The target is 2-amino-4-hydroxy-6-hydroxymethyldihydropteridine pyrophosphokinase from Bacteroidota.

Target sequence: MEQAVLSLGSNLGDRMAQLRKAISLLPKQPESSFLISSVYQTSPWGFSSNDLFLNCVLAFETTLTAERLLEKCQGIEIILGRQRQDKGYVSRTMDIDILFYGDIIIENEKLIVPHPLIEKRKFVLIPLEEILPQFIHPKLQKSIHQLLEICQDKETVDFYSRAADLF

Starting binder sequence: DEEAEELRELIKEIFDKMPDFDPDAPLDENFEAFFKFYFELDDEDEIYFEDFDEFFEEFDKAREEWLEEKKKQ

Predicted structure:
């Protein structure tokens, strides 16, 4: 078994419902291994307030390979990602990224794990530090807490709701 | 709508892989079977199509397209 760590993001429609639906389609997890952060709200750089993201981070043990986990995450994105806006542009309604897969480093055409630029983005680090503050980034050799302390991202990340409100 | 067409093509490819797919079964049964096949869910997991309204519309369209394509073969 490996500990998978995922980042989930949604910016269109009922964003909390989208997060809830995505979680319900994830591979079965042992109940004792499941961790979930609070939900945080962030604004994308250069976009209007209508593009505000809700983000959370999950961790769970899985017997799936990293490739099989990626396939499941991509399927969820496709199934939940179709949303129309009246103004004609469609942002994805569901983004699922694999942040870590145990302490394994994977770098191929399909998958890069640890996910690139984790250390540059507070919308990832803040929820991740909430649930795994002492986890060591296998490539950068720093804890999540240390990465957050040195992160220079100026993006605003605000607490939105507790994880319990997803369920 | 290019994204909708890509989604319907993906759904039809999955239909071709499903060993038990019965296009004449009720639509909600087909939808549940699809999710359980694709996401490898347990038989006891409950899937409610109202939670996936936007996807369900494209699913039904894909089923109709798949049936029509099979009749031409």
């Amino acid at each position: 078994m490996e500990q998978a760590v995922l980042s989930l993001g949604s910016n269109l429609g009922d964003r909390m419902a989208q997060l809830r639906k995505a979680i319900s389609l994830l591979p079965k997890q042992p109940e004792s291994s499941f961790l979930i952060s609070s939900v945080y709200q962030t604004s994308p750089w250069g976009f209007s307030s209508n593009d505000l993201f809700l983000n959370c981070v999950l961790a769970f043990e899985t017997t799936l390979t990293a490739e099989r986990l990626l396939e499941k995450c991509q399927g969820i994105e496709i199934i939940l990602g179709r949303q129309r806006q009246d103004k004609g542009y469609v942002s994805r309604t569901m983004d699922i990224d694999i942040l870590f897969y145990g302490d394994i480093i994977i770098e191929n055409e399909k998958l890069i794990v640890p996910h690139p630029l984790i250390e540059k983005r507070k919308f990832v680090l803040i929820p991740l530090e909430e649930i795994l503050p002492q986890f060591i980034h296998p490539k950068l050799q720093k804890s999540i807490h240390q990465l957050l302390e040195i992160c220079q991202d100026k993006e605003t990340v605000d607490f939105y709701s507790r994880a319990a409100d997803l369920f | 709508d290019e994204e909708a067409e890509e989604l319907r093509e993906l759904i039809k490819e999955i239909f071709d892989k499903m060993p038990d797919f019965d296009p004449d079964a009720p639509l909600d049964e087909n939808f549940e079977a699809f999710f359980k096949f694709y996401f490898e869910l347990d038989d006891e997991d409950e899937i409610y199509f109202e939670d996936f309204d936007e996807f369900f519309e494209e699913f039904d369209k894909a089923r109709e397209e798949w049936l029509e394509e099979k009749k031409k073969q």

All structures and binding outcomes below are computed predictions rather than measurements.

## Mutant 1

Here Tyr38Phe/Glu40Gly/Leu41Tyr lowers predicted binding relative to the reference, the best design so far, which at this point is the starting binder. The changes lie in binder helix 2 and the following loop. Neither design docks convincingly, so contacts cannot explain the loss.

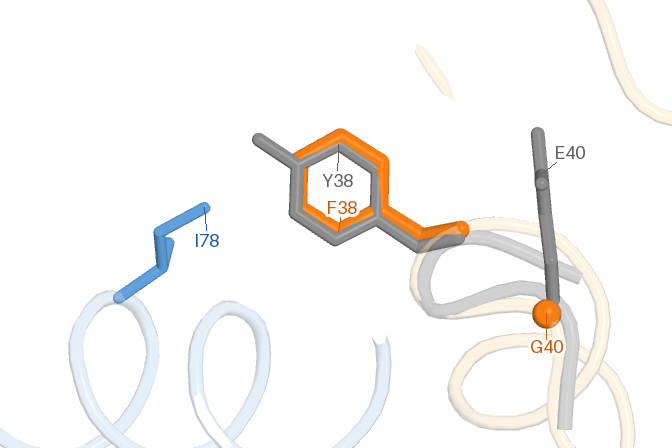
Tyr38Phe and Glu40Gly near target Ile78, with the old binder overlaid on the new pose, old side chains in gray, new ones in orange and target residues in blue. The close-ups each come from a single predicted structure, whose polar contacts are dashed; the text follows the consensus of the predictions, so the two can differ.

## Mutant 2

With Phe52Leu, predicted binding weakens. Helix 3 exchanges an aromatic ring for a smaller aliphatic group, but the binder's placement stays too uncertain to suggest a cause.

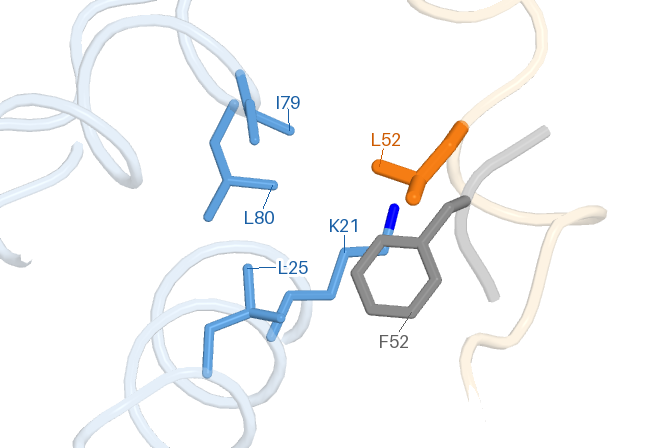
Phe52Leu with target Lys21, Leu25, Ile79 and Leu80.

## Mutant 3

For Leu7Gln, the prediction is much better binding, and a well-defined complex appears. Gln7, in helix 1, hydrogen-bonds to the backbone of target Ile78 and Ile79 and rests against Ile78 and Arg82. These isoleucines end a target helix, where backbone carbonyls typically lack partners. An amide can supply the hydrogen bonds that leucine cannot, which probably anchors the binder. This mutant becomes the reference.

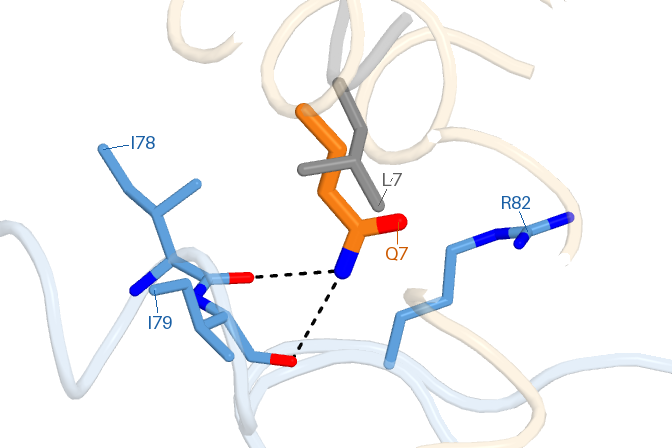
Leu7Gln with target Ile78, Ile79 and Arg82.

## Mutant 4

Here Asp1Tyr reduces predicted binding. The binder's N-terminal aspartate forms a salt bridge with target Arg82, whereas tyrosine only leans against it, so the lost charge pair is a likely cause. Binder Phe52 also shifts from target Ile79 to Lys21, and binder Glu54 loses contact with Arg82.

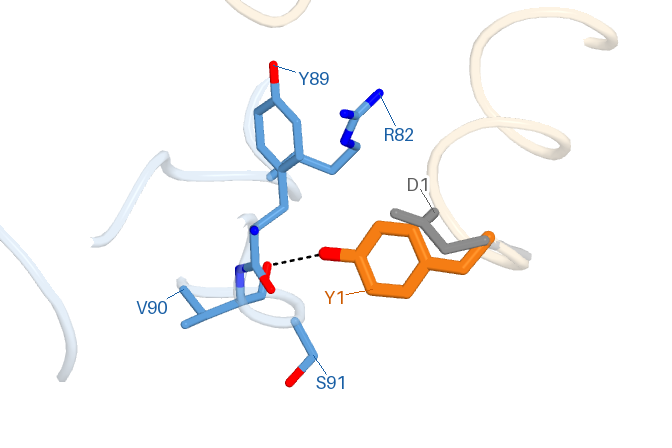
Asp1Tyr with target Arg82, Tyr89, Val90 and Ser91.

## Mutant 5

With Gln7Trp, predicted binding weakens sharply and the binder no longer has a reliable position. The bulky indole presumably cannot reproduce glutamine's hydrogen bonds to the backbone of target Ile78 and Ile79.

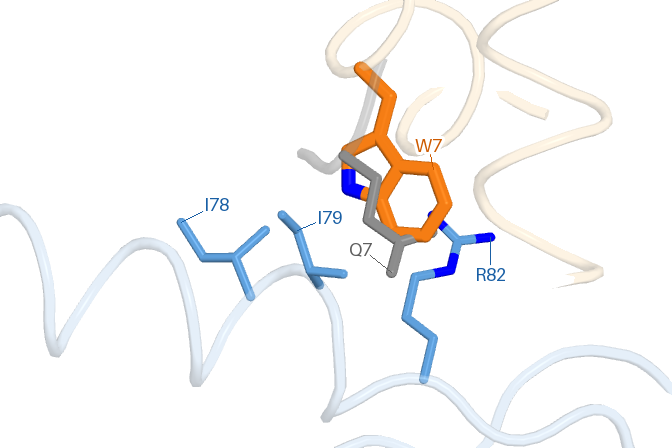
Gln7Trp with target Ile78, Ile79 and Arg82.

## Mutant 6

For Glu3Met, the prediction is better binding. Glu3, in helix 1, touches target Arg82 and Ser91 without forming a salt bridge. Methionine keeps both contacts and adds Gly81 and Arg92, suggesting that a flexible nonpolar chain fits this surface more closely. Met3 enters the reference.

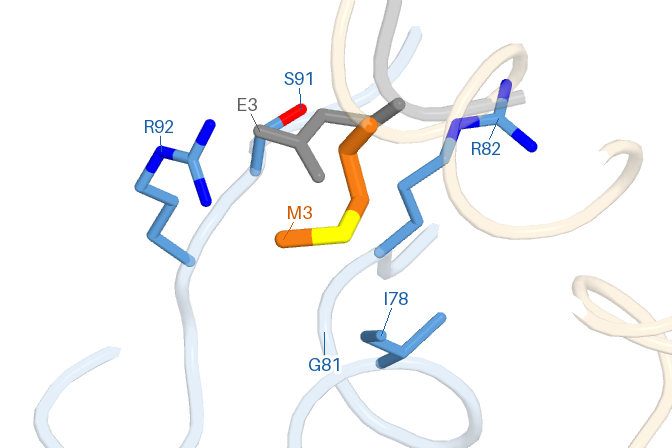
Glu3Met with target Ile78, Gly81, Arg82, Ser91 and Arg92.

## Mutant 7

Here Tyr38Phe greatly lowers predicted binding, leaving the docking uncertain. In the reference, binder Tyr38 covers target Gly75 and Ile79 and hydrogen-bonds through its own backbone to Lys72. Its hydroxyl, which phenylalanine lacks, bonds to the backbone of target Glu71 and appears to matter in this sequence context.

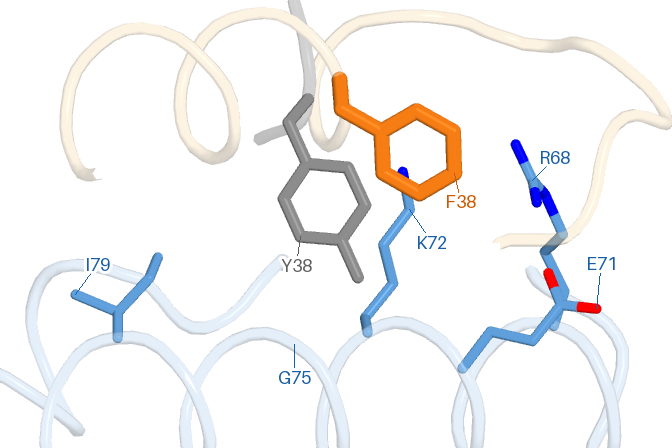
Tyr38Phe with target Glu71, Lys72, Gly75 and Ile79.

## Mutant 8

With Met3Glu/Glu6Lys/Glu54Asp, predicted binding declines. Binder position 3 retains only its contact with target Arg82. Position 6 loses a salt bridge to target Arg92 and merely grazes Ile78, while Asp54 in helix 3 keeps most contacts but misses Arg82. A new salt bridge joins binder Asp42 to target Lys28. Reversing the favorable Glu3Met change plausibly contributes, although the three effects are not separated here.

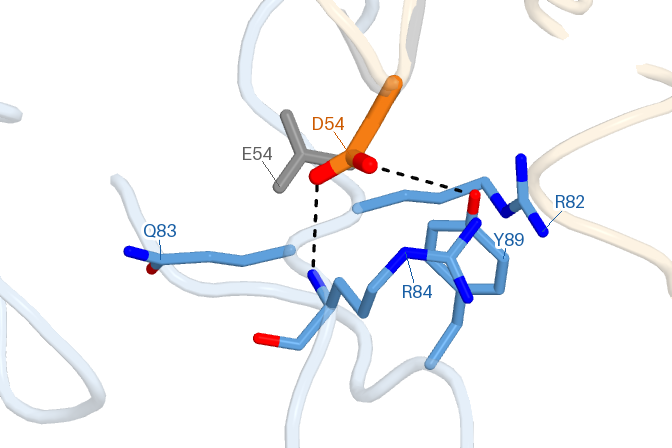
Glu54Asp with target Arg82, Gln83, Arg84 and Tyr89.

## Mutant 9

For Glu58Asp, the prediction is much worse binding. Both acids form a salt bridge from helix 3 to target Arg82. Binder Phe52 loses contact with target Ile79, and binder Asp1 gains a hydrogen bond to target Ser91. The shorter side chain may hold its bridge at the expense of nearby packing, but these contacts hardly account for so large a loss.

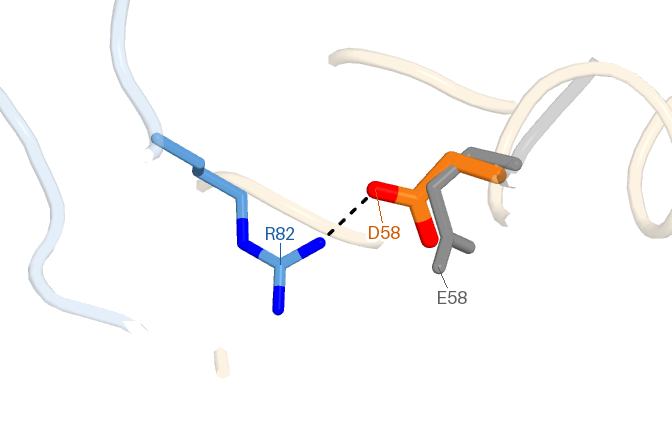
Glu58Asp with target Arg82.

## Mutant 10

Here Ala4Leu sharply reduces predicted binding. Ala4, in helix 1, sits against target Arg82, whereas leucine finds no lasting contact. The salt bridges from binder Asp1 and Glu6 to target Arg82 and Arg92, respectively, disappear, as does the contact between binder Met3 and target Ser91. The larger side chain probably displaces the start of the helix.

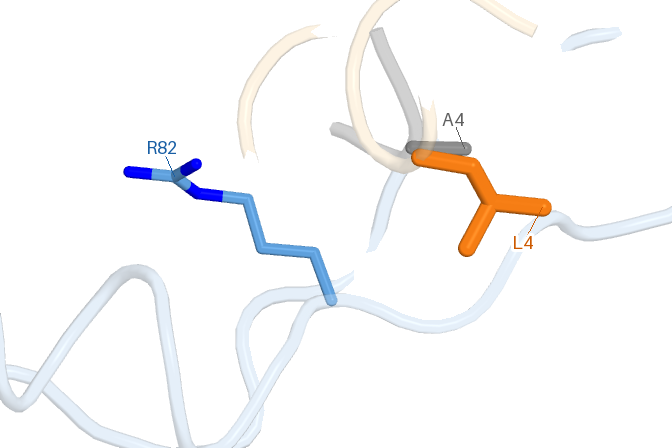
Ala4Leu with target Arg82.

## Mutant 11

With Leu10Phe, predicted binding improves. Leucine in helix 1 contacts target Ile78 and Ile79, and the ring extends this to Gly75, likely filling the space left by glycine's lack of a side chain. Binder Met3 now reaches target Ile78, and binder Phe35 replaces Tyr38 against target Ile79. The reference acquires Phe10.

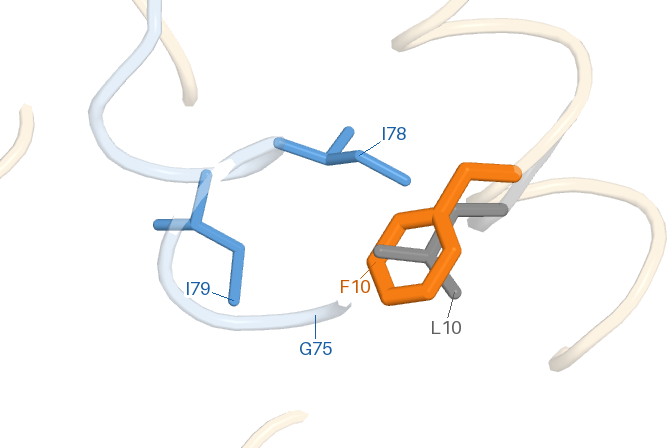
Leu10Phe with target Gly75, Ile78 and Ile79.

## Mutant 12

For Glu6Lys/Ile14Thr/Tyr38Phe, the prediction is better binding. Lys6 gives up the salt bridge to target Arg92 and lies against Ile78. Position 14, also in helix 1, has no persistent target contact before or after. Phe38 loses the hydrogen bond to target Glu71, but keeps the Gly75 contact and the backbone bond to Lys72, against which it now packs. Binder Glu40 gains packing and a salt bridge with target Lys72, while binder Met3 leaves target Ile78 and Ser91.

No single change can be credited. Tyr38Phe alone is strongly unfavorable in mutant 7, so its effect seems to depend on context, perhaps on Phe10 or the accompanying changes. All three join the reference.

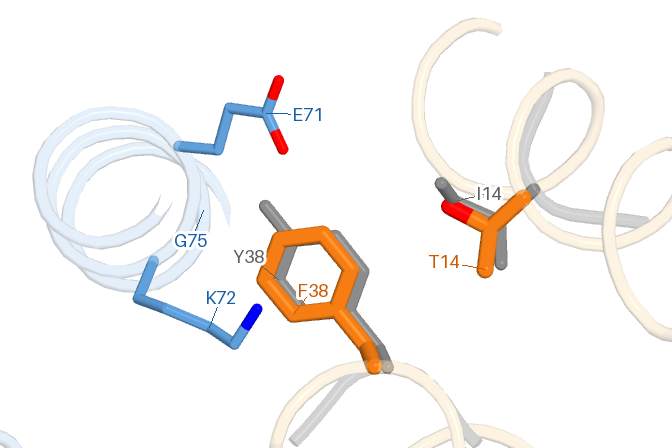
Tyr38Phe and Ile14Thr with target Glu71, Lys72 and Gly75.

## Mutant 13

Here Glu54Asp leaves predicted binding about level. Either acid lies along target Gln83, Arg84 and Tyr89 and hydrogen-bonds to the Arg84 backbone, so the extra methylene appears dispensable. The reference keeps Glu54.

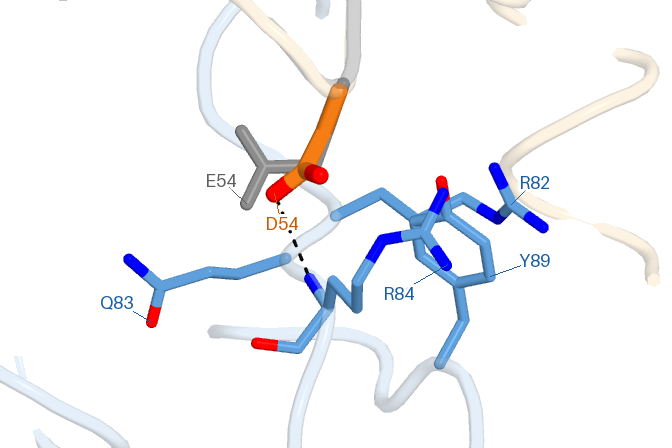
Glu54Asp with target Arg82, Gln83, Arg84 and Tyr89.

## Mutant 14

With Glu9Lys, predicted binding holds roughly steady. Neither residue at this helix 1 position engages the target consistently, which likely explains why charge reversal is tolerated. Glu9 is retained.

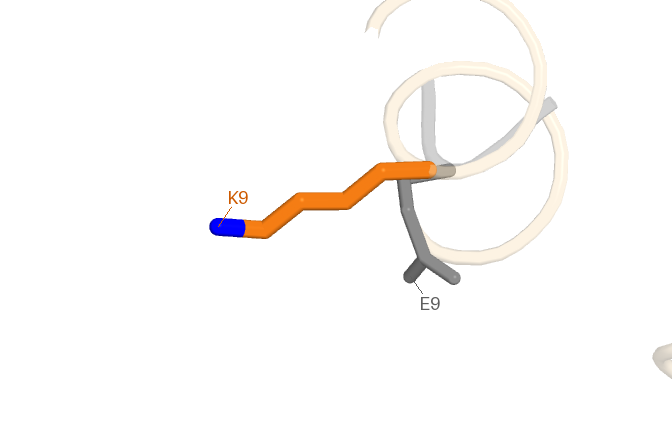
Glu9Lys, with no target residue near enough to be drawn.

## Mutant 15

For Phe39Leu/Asp45Asn/Glu58Asp, the prediction is far worse binding, with no dependable docking. In the reference, Phe39 in helix 2 covers target Leu25, Ile76 and Ile79, the loop residue Asp45 makes no stable target contact, and Glu58 pairs with target Arg82. Shrinking Phe39 may weaken the hydrophobic packing, but Glu58Asp alone causes a large predicted loss in mutant 9 and could suffice here.

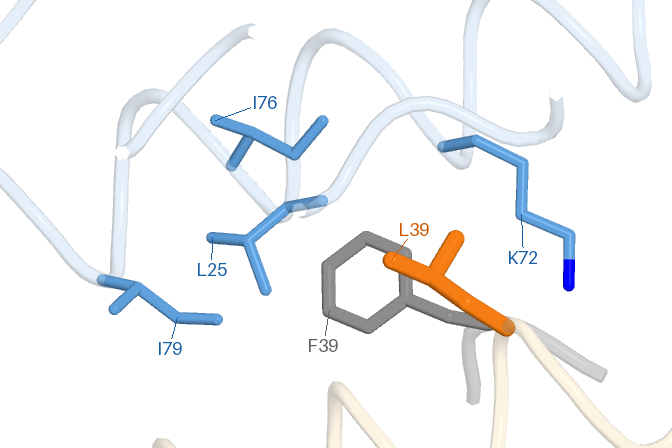
Phe39Leu with target Leu25, Lys72, Ile76 and Ile79.

## Mutant 16

Here Glu58Tyr markedly lowers predicted binding. Tyrosine replaces the salt bridge to target Arg82 with a hydrogen bond and packs against Arg82 and Tyr89. Meanwhile, binder Asp1 loses its packing with target Arg82, and binder Lys6 with target Ile78. Together with the aspartate result, this suggests that position 58 needs both the charge and the reach of glutamate.

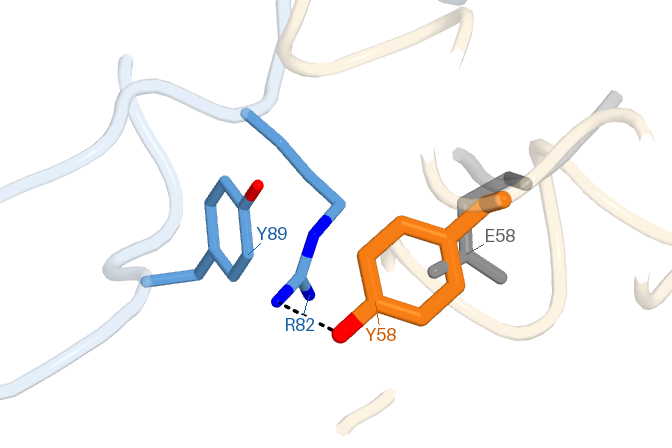
Glu58Tyr with target Arg82 and Tyr89.

## Mutant 17

With Phe35Met, predicted binding is essentially unchanged. Both side chains extend from helix 2 to target Leu25 and Ile79, so nonpolar bulk seems sufficient without a ring. Phe35 stays in the reference.

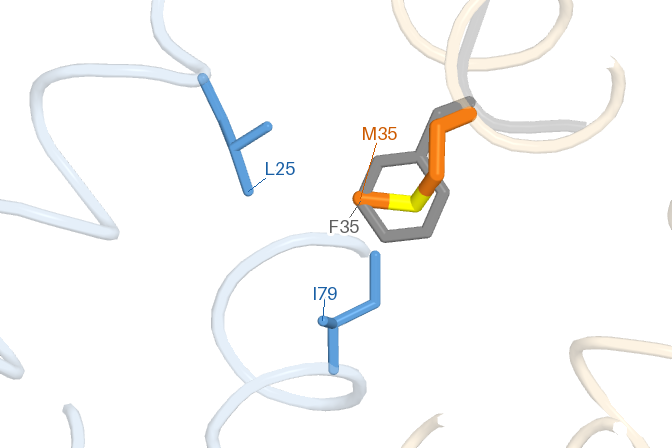
Phe35Met with target Leu25 and Ile79.

## Final design and target preferences

The best design overall is mutant 12, which carries Glu3Met/Glu6Lys/Leu7Gln/Leu10Phe/Ile14Thr/Tyr38Phe. It has a confidently modelled interface and far better predicted binding than the starting binder.

Final sequence: DEMAEKQREFIKETFDKMPDFDPDAPLDENFEAFFKFFFELDDEDEIYFEDFDEFFEEFDKAREEWLEEKKKQ

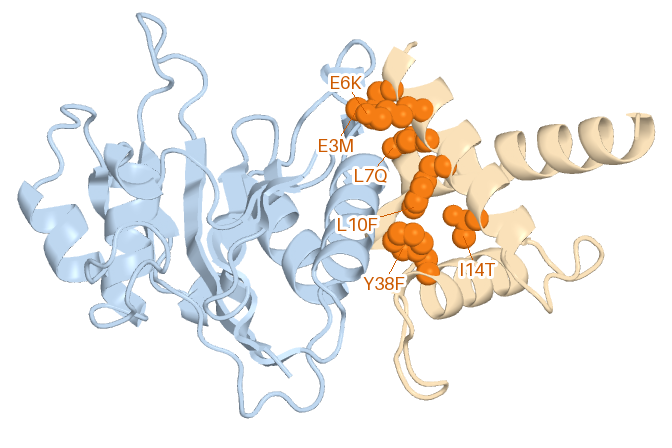
The final complex, with the target in pale blue, the binder in pale orange and side chains that differ from the start as orange spheres.

The predictions favor a polar anchor beside broad hydrophobic packing. Binder Gln7 provides the anchor at the backbone of target Ile78 and Ile79. Binder Phe10, Phe35, Phe39, Phe52 and Phe55 surround target Ile79 and together also cover Leu25, Gly75, Ile76, Ile78 and Leu80. A ring is preferred to leucine at binder position 10, whereas methionine serves equally at 35. Position 38 presents a ring to target Gly75, and the value of its hydroxyl depends on context.

Around this patch, the target's basic residues are matched by binder acids. Asp1 and Glu58 pair with target Arg82, Glu57 with Arg84, and Glu40 with Arg68 and Lys72, although only the first two are tested by single changes. Beside target Arg82, the predictions favor methionine at binder position 3 and a small side chain at 4. Position 54 accepts either acid, and position 9 either charge.

The changes to avoid, according to the predictions, are large hydrophobic residues at binder positions 4 and 7, loss of the acid at 1 or 58, and shortening of Glu58, even when its salt bridge survives.